The target is a Nudix hydrolase domain-containing protein from Bacillaceae, and the binder is a nanobody.

Target sequence: MEKWSGSAAICINEYQQVLMVRSKDADLWAVPSGGMEAEETPEQCCIREVKEETGYHVQIIKPLYIKHANINGIQVKTYYFLAQAIGASQGIQDPDQLIEEKAWKFLADILKLNHMYPEDVDLLRFLIGM

Starting nanobody: EVQLQESGGGLVQAGGSLRLSCAASGSTIRRGVVGWYRQAPGKQREVVAVIINADRINYVDSVKGRFTISRDNAKNTVYLQMNSLKPEDTAVYYCNVLYPGRGGKSEWGKGTLVTVSS

Folding the sequences together gives this model.
Amino acid sequence: MEKWSGSAAICINEYQQVLMVRSKDADLWAVPSGGMEAEETPEQCCIREVKEETGYHVQIIKPLYIKHANINGIQVKTYYFLAQAIGASQGIQDPDQLIEEKAWKFLADILKLNHMYPEDVDLLRFLIGM
Amino acid sequence: EVQLQESGGGLVQAGGSLRLSCAASGSTIRRGVVGWYRQAPGKQREVVAVIINADRINYVDSVKGRFTISRDNAKNTVYLQMNSLKPEDTAVYYCNVLYPGRGGKSEWGKGTLVTVSS
Repeated sequence: MEKWSGSAAICINEYQQVLMVRSKDADLWAVPSGGMEAEETPEQCCIREVKEETGYHVQIIKPLYIKHANINGIQVKTYYFLAQAIGASQGIQDPDQLIEEKAWKFLADILKLNHMYPEDVDLLRFLIGM
Repeated sequence: EVQLQESGGGLVQAGGSLRLSCAASGSTIRRGVVGWYRQAPGKQREVVAVIINADRINYVDSVKGRFTISRDNAKNTVYLQMNSLKPEDTAVYYCNVLYPGRGGKSEWGKGTLVTVSS
């Protein structure tokens, strides 16, 4: 059985803020992420999704881990990368118009947000504390 | 919020064919994992066929070669062509859309009954 595959980017700036996005329909925050397109590598997917959802170009620093889930019998895997934003945002360019806003968040704010993926919070805490 | 409406179920003799349709409204299914599940009386709901990202398709082994899933993004609709139907295909068929990139959000249709007589 084929799996659904996607990528997510954890971008931390020099101020120890994490780049996050909020969906249009809910007060739910996540790091930029999305599904791989045909013939994309996980790295290409990651870079494309950050640019679409936040307007930042990023450089991949390293892979972090692969998140696995089974939802309704569908195997889902998401490649998580540590990445670095380069230059200024060109604005949200989301072709599906799913993203309402982007923001750089400090850990104190991250701990208070409503998270689309609550399981990511511990990873964000760990990476910021490094 | 996406809402799903199945149609095309009914009574058919073994060896016959049916085509199920699932029309979606409220949101596009283009980025979703869309598919068909079925539940026979006294059984758990099982996956039949799904379209995942990059238009890759999964079928349960018991329907391979007999069933074909397709979608029409312009009509926001997913289809299941069921050929060479067998009595063991009798079930309520459900349409589902899943958005792994939106927190795993998922919506179900109300179902359409398919009865295959011998």

Numbering runs sequentially along each chain, without an antibody scheme. The site takes in the target's N-terminal stretch from M1 to S5, a largely hydrophobic patch formed by its W4, I71, I74 and V76, and its acidic E37 and D96. The nanobody's CDR1 meets those acids, CDR2 lies along the N-terminal stretch, and CDR3 crosses the patch to reach target Y117.

All structures and binding effects here are computed, and would need experiments to confirm them. Each design mutates the running best, initially the starting nanobody.

## Design 1: R30I

The R30I variant's predicted binding is far weaker than that of the running best. In CDR1, R30 forms a salt bridge with target D96, whereas isoleucine finds no lasting partner. Some CDR2 packing on the target's N-terminus also goes. The likely cost is the removal of a positive charge from beside an acidic loop.

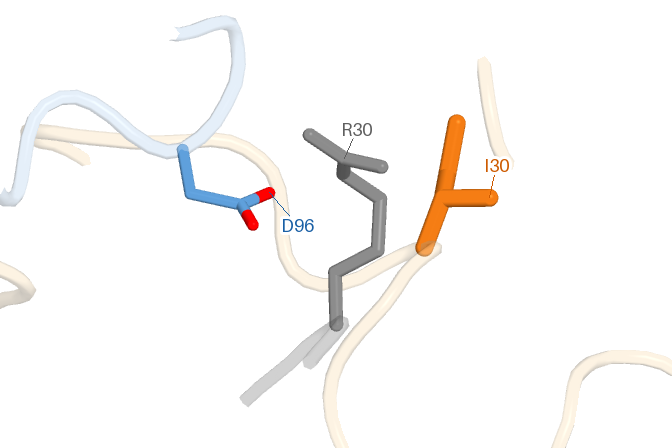
R30I beside target D96, with the old side chain in gray, the new one in orange and the target in blue. Throughout, dashed lines are the polar contacts of just the one model drawn; the text follows the consensus of the predictions, so the two can differ.

## Design 2: I52Y and R56N

The variant carrying I52Y and R56N is predicted to associate much less readily than the running best. In CDR2, Y52 keeps isoleucine's packing on target E2 and K3 and adds target I74, which binder V50 loses. N56 still touches target E2, but a hydrogen bond replaces the salt bridge, and the bond to the target's K3 backbone disappears. Either mutation could be responsible.

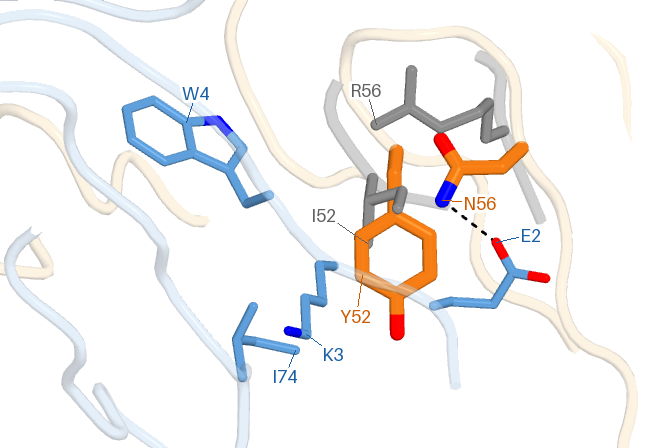
I52Y and R56N with target E2, K3, W4 and I74.

## Design 3: G101L

With G101L, the modelled grip on the target is far worse. This CDR3 position keeps its backbone hydrogen bond to target Y117, and leucine adds packing on target W4, S33, G34 and T78. Elsewhere, binder Y37 and N58 each lose an interaction. Accommodating the larger side chain may shift the nanobody enough to outweigh the added packing.

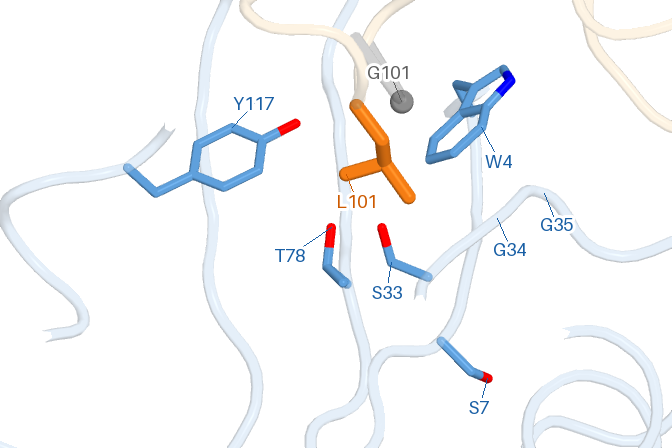
G101L among target W4, S33, G34, T78 and Y117.

## Design 4: N96E

Binding of the N96E variant is computed to be far weaker than that of the running best. N96, at the base of CDR3, only grazes target N72. The glutamate variant cannot be placed reliably on the target, so its contacts are unknown. A negative charge may be costly in this position.

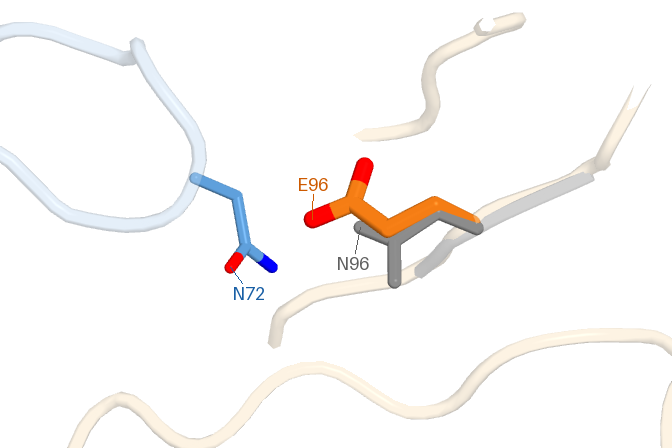
N96E near target N72, with the variant laid onto the earlier design's pose.

## Design 5: P100M and G103W

Together, P100M and G103W give a nanobody expected to associate much less readily. In CDR3, P100 rests against target W4 and V76, and the backbones of both original residues hydrogen-bond to target Y117. No trustworthy arrangement emerges for the variant. Losing proline's rigidity or adding tryptophan's bulk could each upset the loop.

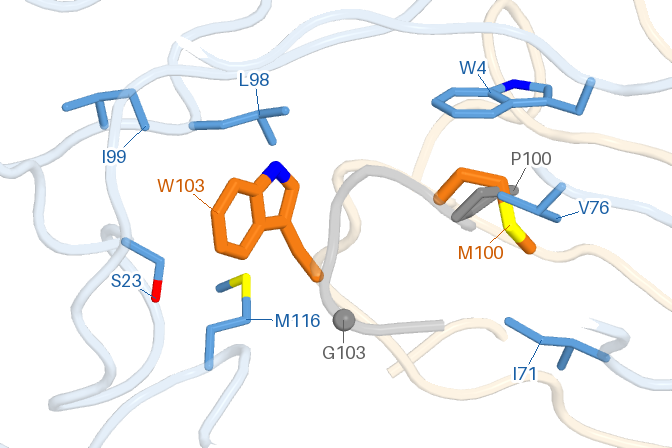
P100M and G103W laid onto the earlier pose, near target W4, S23, V76 and M116.

## Design 6: I52Y and G103V

With I52Y and G103V, the binder is predicted to grip far worse. Binder position 52 trades target E2 and K3 for W4 and I74. V103 gives up glycine's backbone bond to target Y117 and settles against target S23, W29 and A30. Binder Y37 and N58 also lose hydrogen bonds. Y52 has now appeared in two poor designs, although neither isolates it.

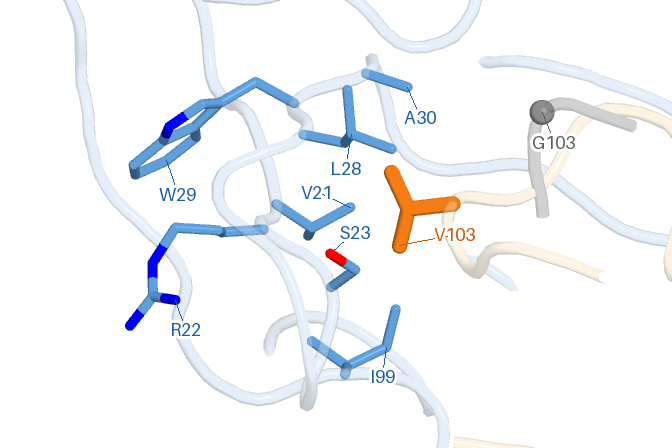
G103V near target S23, W29 and A30, with the old binder laid onto the new pose.

## Design 7: G103P

The G103P variant has stronger predicted binding than the running best. Glycine's backbone bond to target Y117 goes, but proline nestles among target V21, R22, S23, L28, W29, A30, I99 and M116. Binder R31 also gains a salt bridge to target E52, while some contacts with target N72 and I74 lapse.

A compact ring plausibly suits this mostly nonpolar pocket, and restraining a flexible backbone may lower the cost of ordering CDR3. G103P is carried forward.

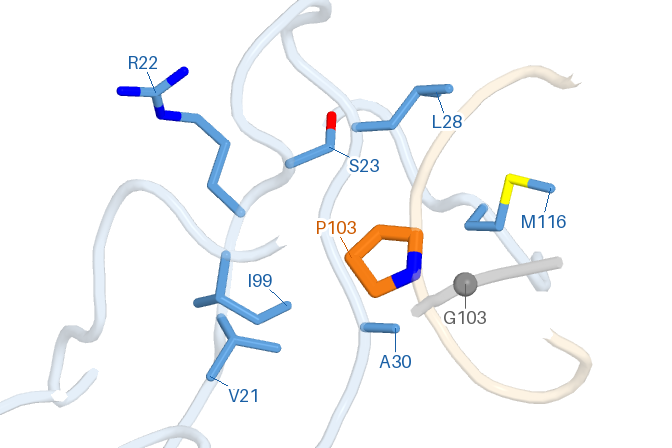
G103P among target V21, S23, L28, A30, I99 and M116, with the old binder laid onto the new pose.

## Design 8: N58Y

The N58Y variant is modelled as associating much less readily than the running best. In CDR2, N58 lies against target M1 and E2 and hydrogen-bonds to the latter's backbone. Tyrosine keeps only target M1, and binder R56 loses its packing on target E2. The small amide seems better suited to pairing with exposed backbone.

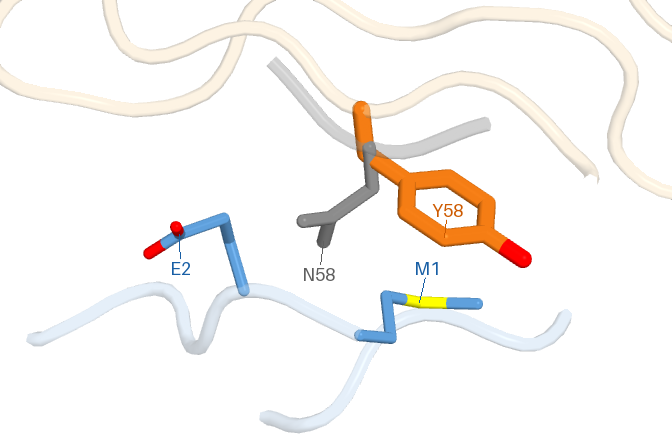
N58Y beside target M1 and E2.

## Design 9: V50L and Y59F

With V50L and Y59F, the computed grip is far worse. In CDR2, L50 touches target I74 as valine does, while F59 loses tyrosine's glancing contact with target M1. Between them, binder I52 releases target K3, and binder N58 loses target M1 and the bond to target E2. These conservative mutations may together displace CDR2, but their shares cannot be separated.

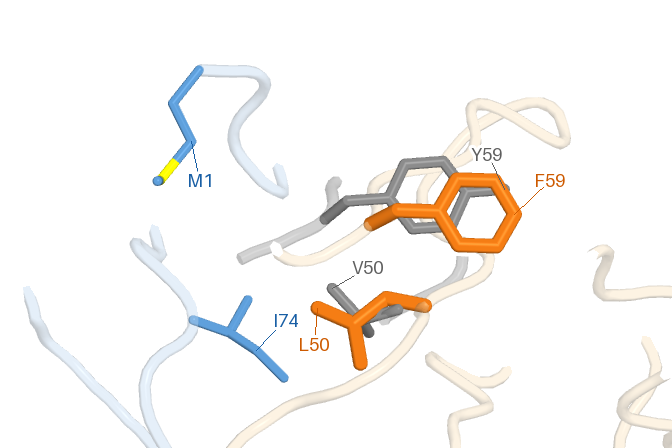
V50L and Y59F with target M1 and I74.

## Design 10: Y99F and P103I

Predicted binding for the Y99F and P103I variant is far weaker than for the running best. In CDR3, Y99 leans on target D96 and L98, and P103 occupies its pocket. The variant has no dependable placement. Exchanging the proline ring for a branched chain looks the larger disturbance, though the missing tyrosine hydroxyl could also matter.

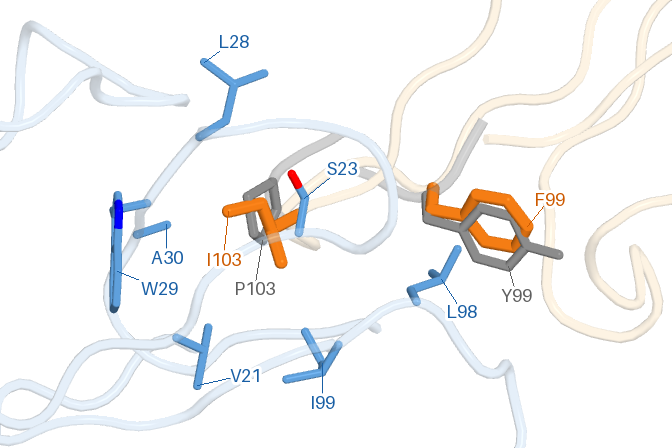
Y99F and P103I with target V21, S23, L28, W29, A30, L98 and I99.

## Design 11: I52L

The I52L variant is expected to associate about as readily as the running best. Leucine retains the packing on target E2 and K3 and loses that on target W4. An aliphatic side chain of the same size apparently serves equally well here. The running best keeps I52.

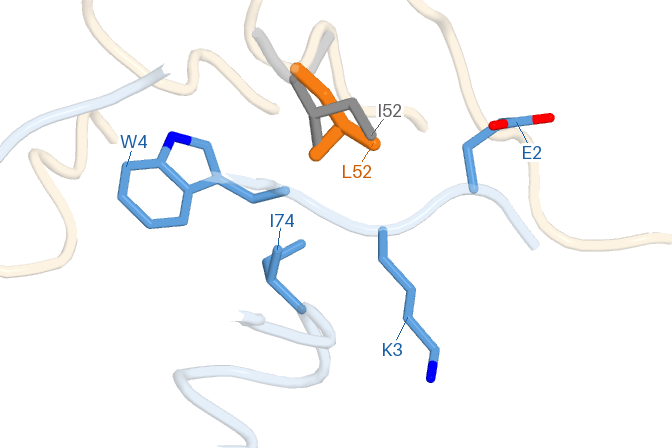
I52L with target E2, K3, W4 and I74.

## Design 12: N96H and G104S

With N96H and G104S, the nanobody is predicted to grip the target better. Where N96 scarcely reaches target N72, H96 lies against it and makes a hydrogen bond. Further along CDR3, G104 brushes target S23, L28 and M116, and serine is similarly peripheral, near target L98 and M116. Binder V33 regains target I74, and binder Y37 its bond to the target's N72 backbone, although P103 loses target M116.

Histidine offers polar reach without a negative charge, and serine may steady the loop, but neither is tested alone. Both are carried forward.

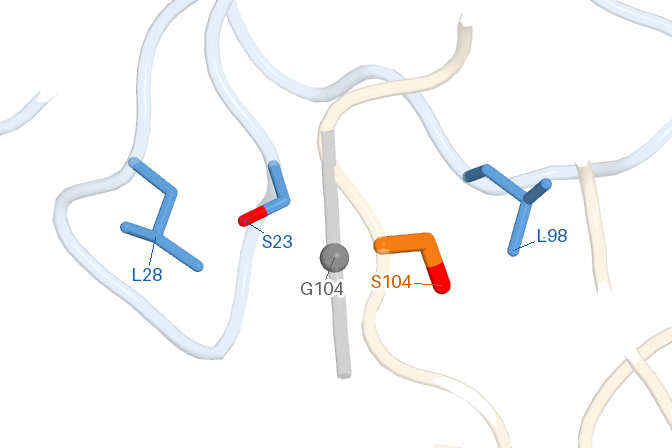
G104S near target S23, L28 and L98.

## Design 13: I52Y

For I52Y alone, modelled binding is far weaker than that of the running best. Tyrosine keeps target E2, K3 and W4, and adds target I74 and a hydrogen bond to the target's E2 backbone. However, binder V50 loses target I74 and binder N53 loses target W4. The ring probably crowds its neighbours, which fits both earlier Y52 designs and the tolerance of leucine.

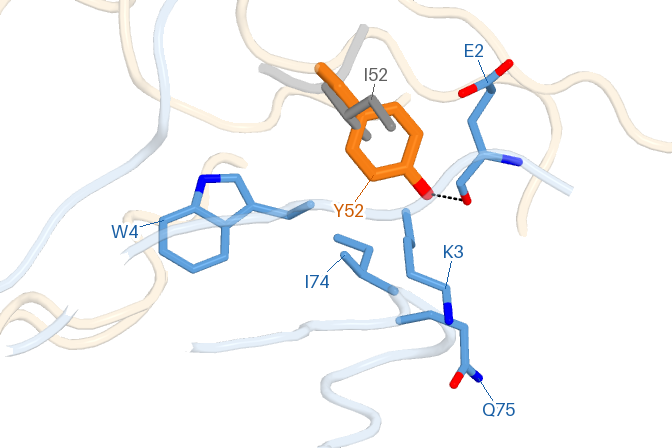
I52Y among target E2, K3, W4, I74 and Q75.

## Design 14: R56S

The R56S variant is predicted to associate less readily than the running best. Arginine lies along target E2, forms a salt bridge with it and hydrogen-bonds to the backbone of target K3. Serine manages only a hydrogen bond to target E2, suggesting that both length and positive charge count here.

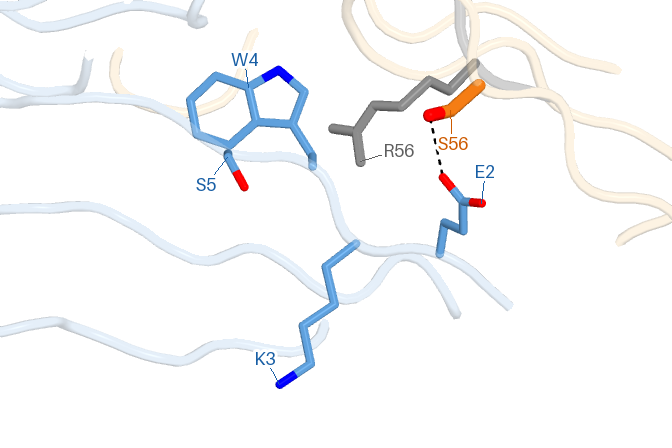
R56S beside target E2, K3, W4 and S5.

## Design 15: R56H and L98K

With R56H and L98K, the expected grip is far worse. The variant's position on the target is uncertain, leaving only the old contacts to reason from. Histidine, shorter and mostly neutral, is unlikely to reproduce arginine's salt bridge to target E2. In CDR3, lysine puts a charge where binder L98 meets the nonpolar target I71. Both could contribute.

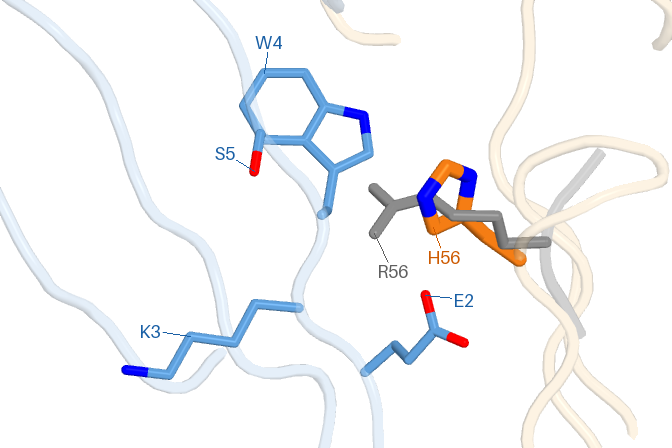
R56H near target E2, K3, W4 and S5, with the variant laid onto the earlier pose.

## Design 16: R56E and Y99G

The variant with R56E and Y99G is computed to associate much less readily. It too lacks a reliable bound structure. Glutamate would presumably repel target E2, arginine's partner, while glycine removes the ring that binder Y99 rests on target L98. The loss cannot be assigned to either alone.

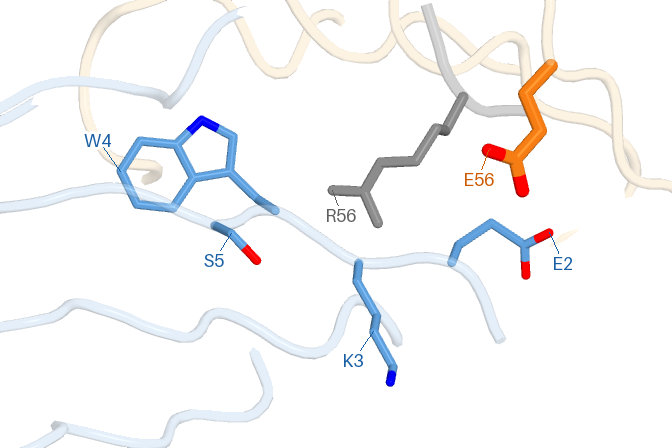
R56E beside target E2, K3, W4 and S5.

## Design 17: N53Y

The N53Y variant's predicted binding is far weaker than that of the running best. In CDR2, N53 sits against target W4 and hydrogen-bonds to the backbones of target S5 and M36. No convincing complex emerges with tyrosine, which is probably too large to bridge those segments as the amide does.

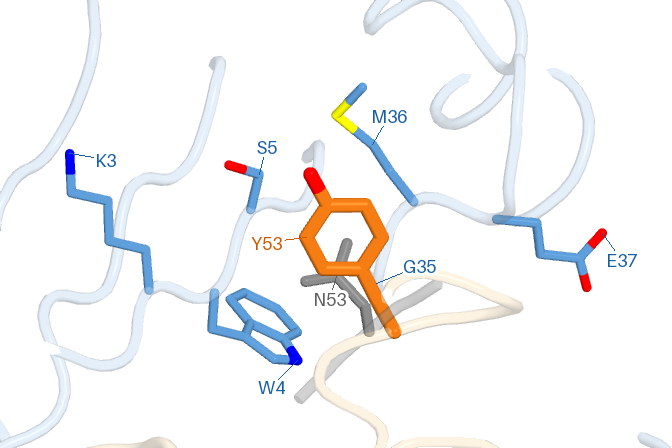
N53Y among target W4, S5, G35, M36 and E37.

## Design 18: T28H

With T28H, the binder's modelled grip is far worse. In CDR1, T28 rests against target D96, and the histidine variant cannot be positioned with confidence. The ring may fit poorly beside that loop, but this modest contact does not explain so large a loss.

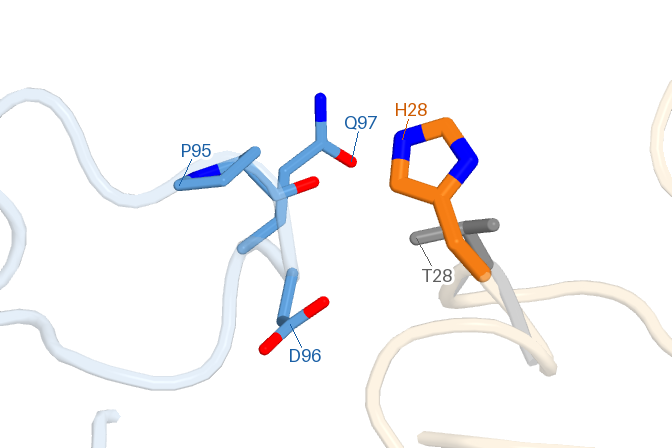
T28H near target P95, D96 and Q97, with the variant laid onto the earlier pose.

## The overall best

Design 12 is the best of the run, carrying N96H, G103P and G104S. It is predicted to bind better than the starting nanobody, and its interface is modelled with confidence.

Final nanobody: EVQLQESGGGLVQAGGSLRLSCAASGSTIRRGVVGWYRQAPGKQREVVAVIINADRINYVDSVKGRFTISRDNAKNTVYLQMNSLKPEDTAVYYCHVLYPGRPSKSEWGKGTLVTVSS

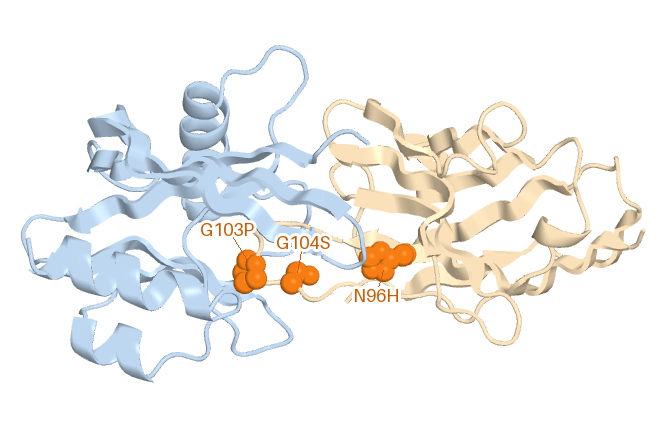
The final complex, with the target in pale blue, the binder in pale orange and the side chains of N96H, G103P and G104S as orange spheres.

## What this target wants

In CDR3, the predictions favor proline at binder position 103, in the pocket around target V21, L28, A30 and I99. They also favor binder H96, bonded to target N72, together with S104. Binder G101 is best left small. The binder's nonpolar L98 and P100 cover target I71, W4 and V76, and its Y99 covers target L98, though these were only mutated alongside other positions.

The predictions also favor arginines facing the target's acids: R30 near target D96 in the starting design, and R56 on target E2. In the final model, binder R31 pairs with target E37, E49, E52 and D96, and binder R102 with target E53, D94 and D96, although neither arginine was mutated. Along the target's N-terminus, the preference is for small amides at binder positions 53 and 58 to bond with backbone, and for isoleucine or leucine at 52.

The changes to avoid, on these predictions, are tyrosine at binder positions 52, 53 or 58, histidine at 28, glutamate at 96, leucine at 101, and loss of the charge at 30 or 56. A larger side chain that gains contacts while its neighbours lose theirs can be a poor trade.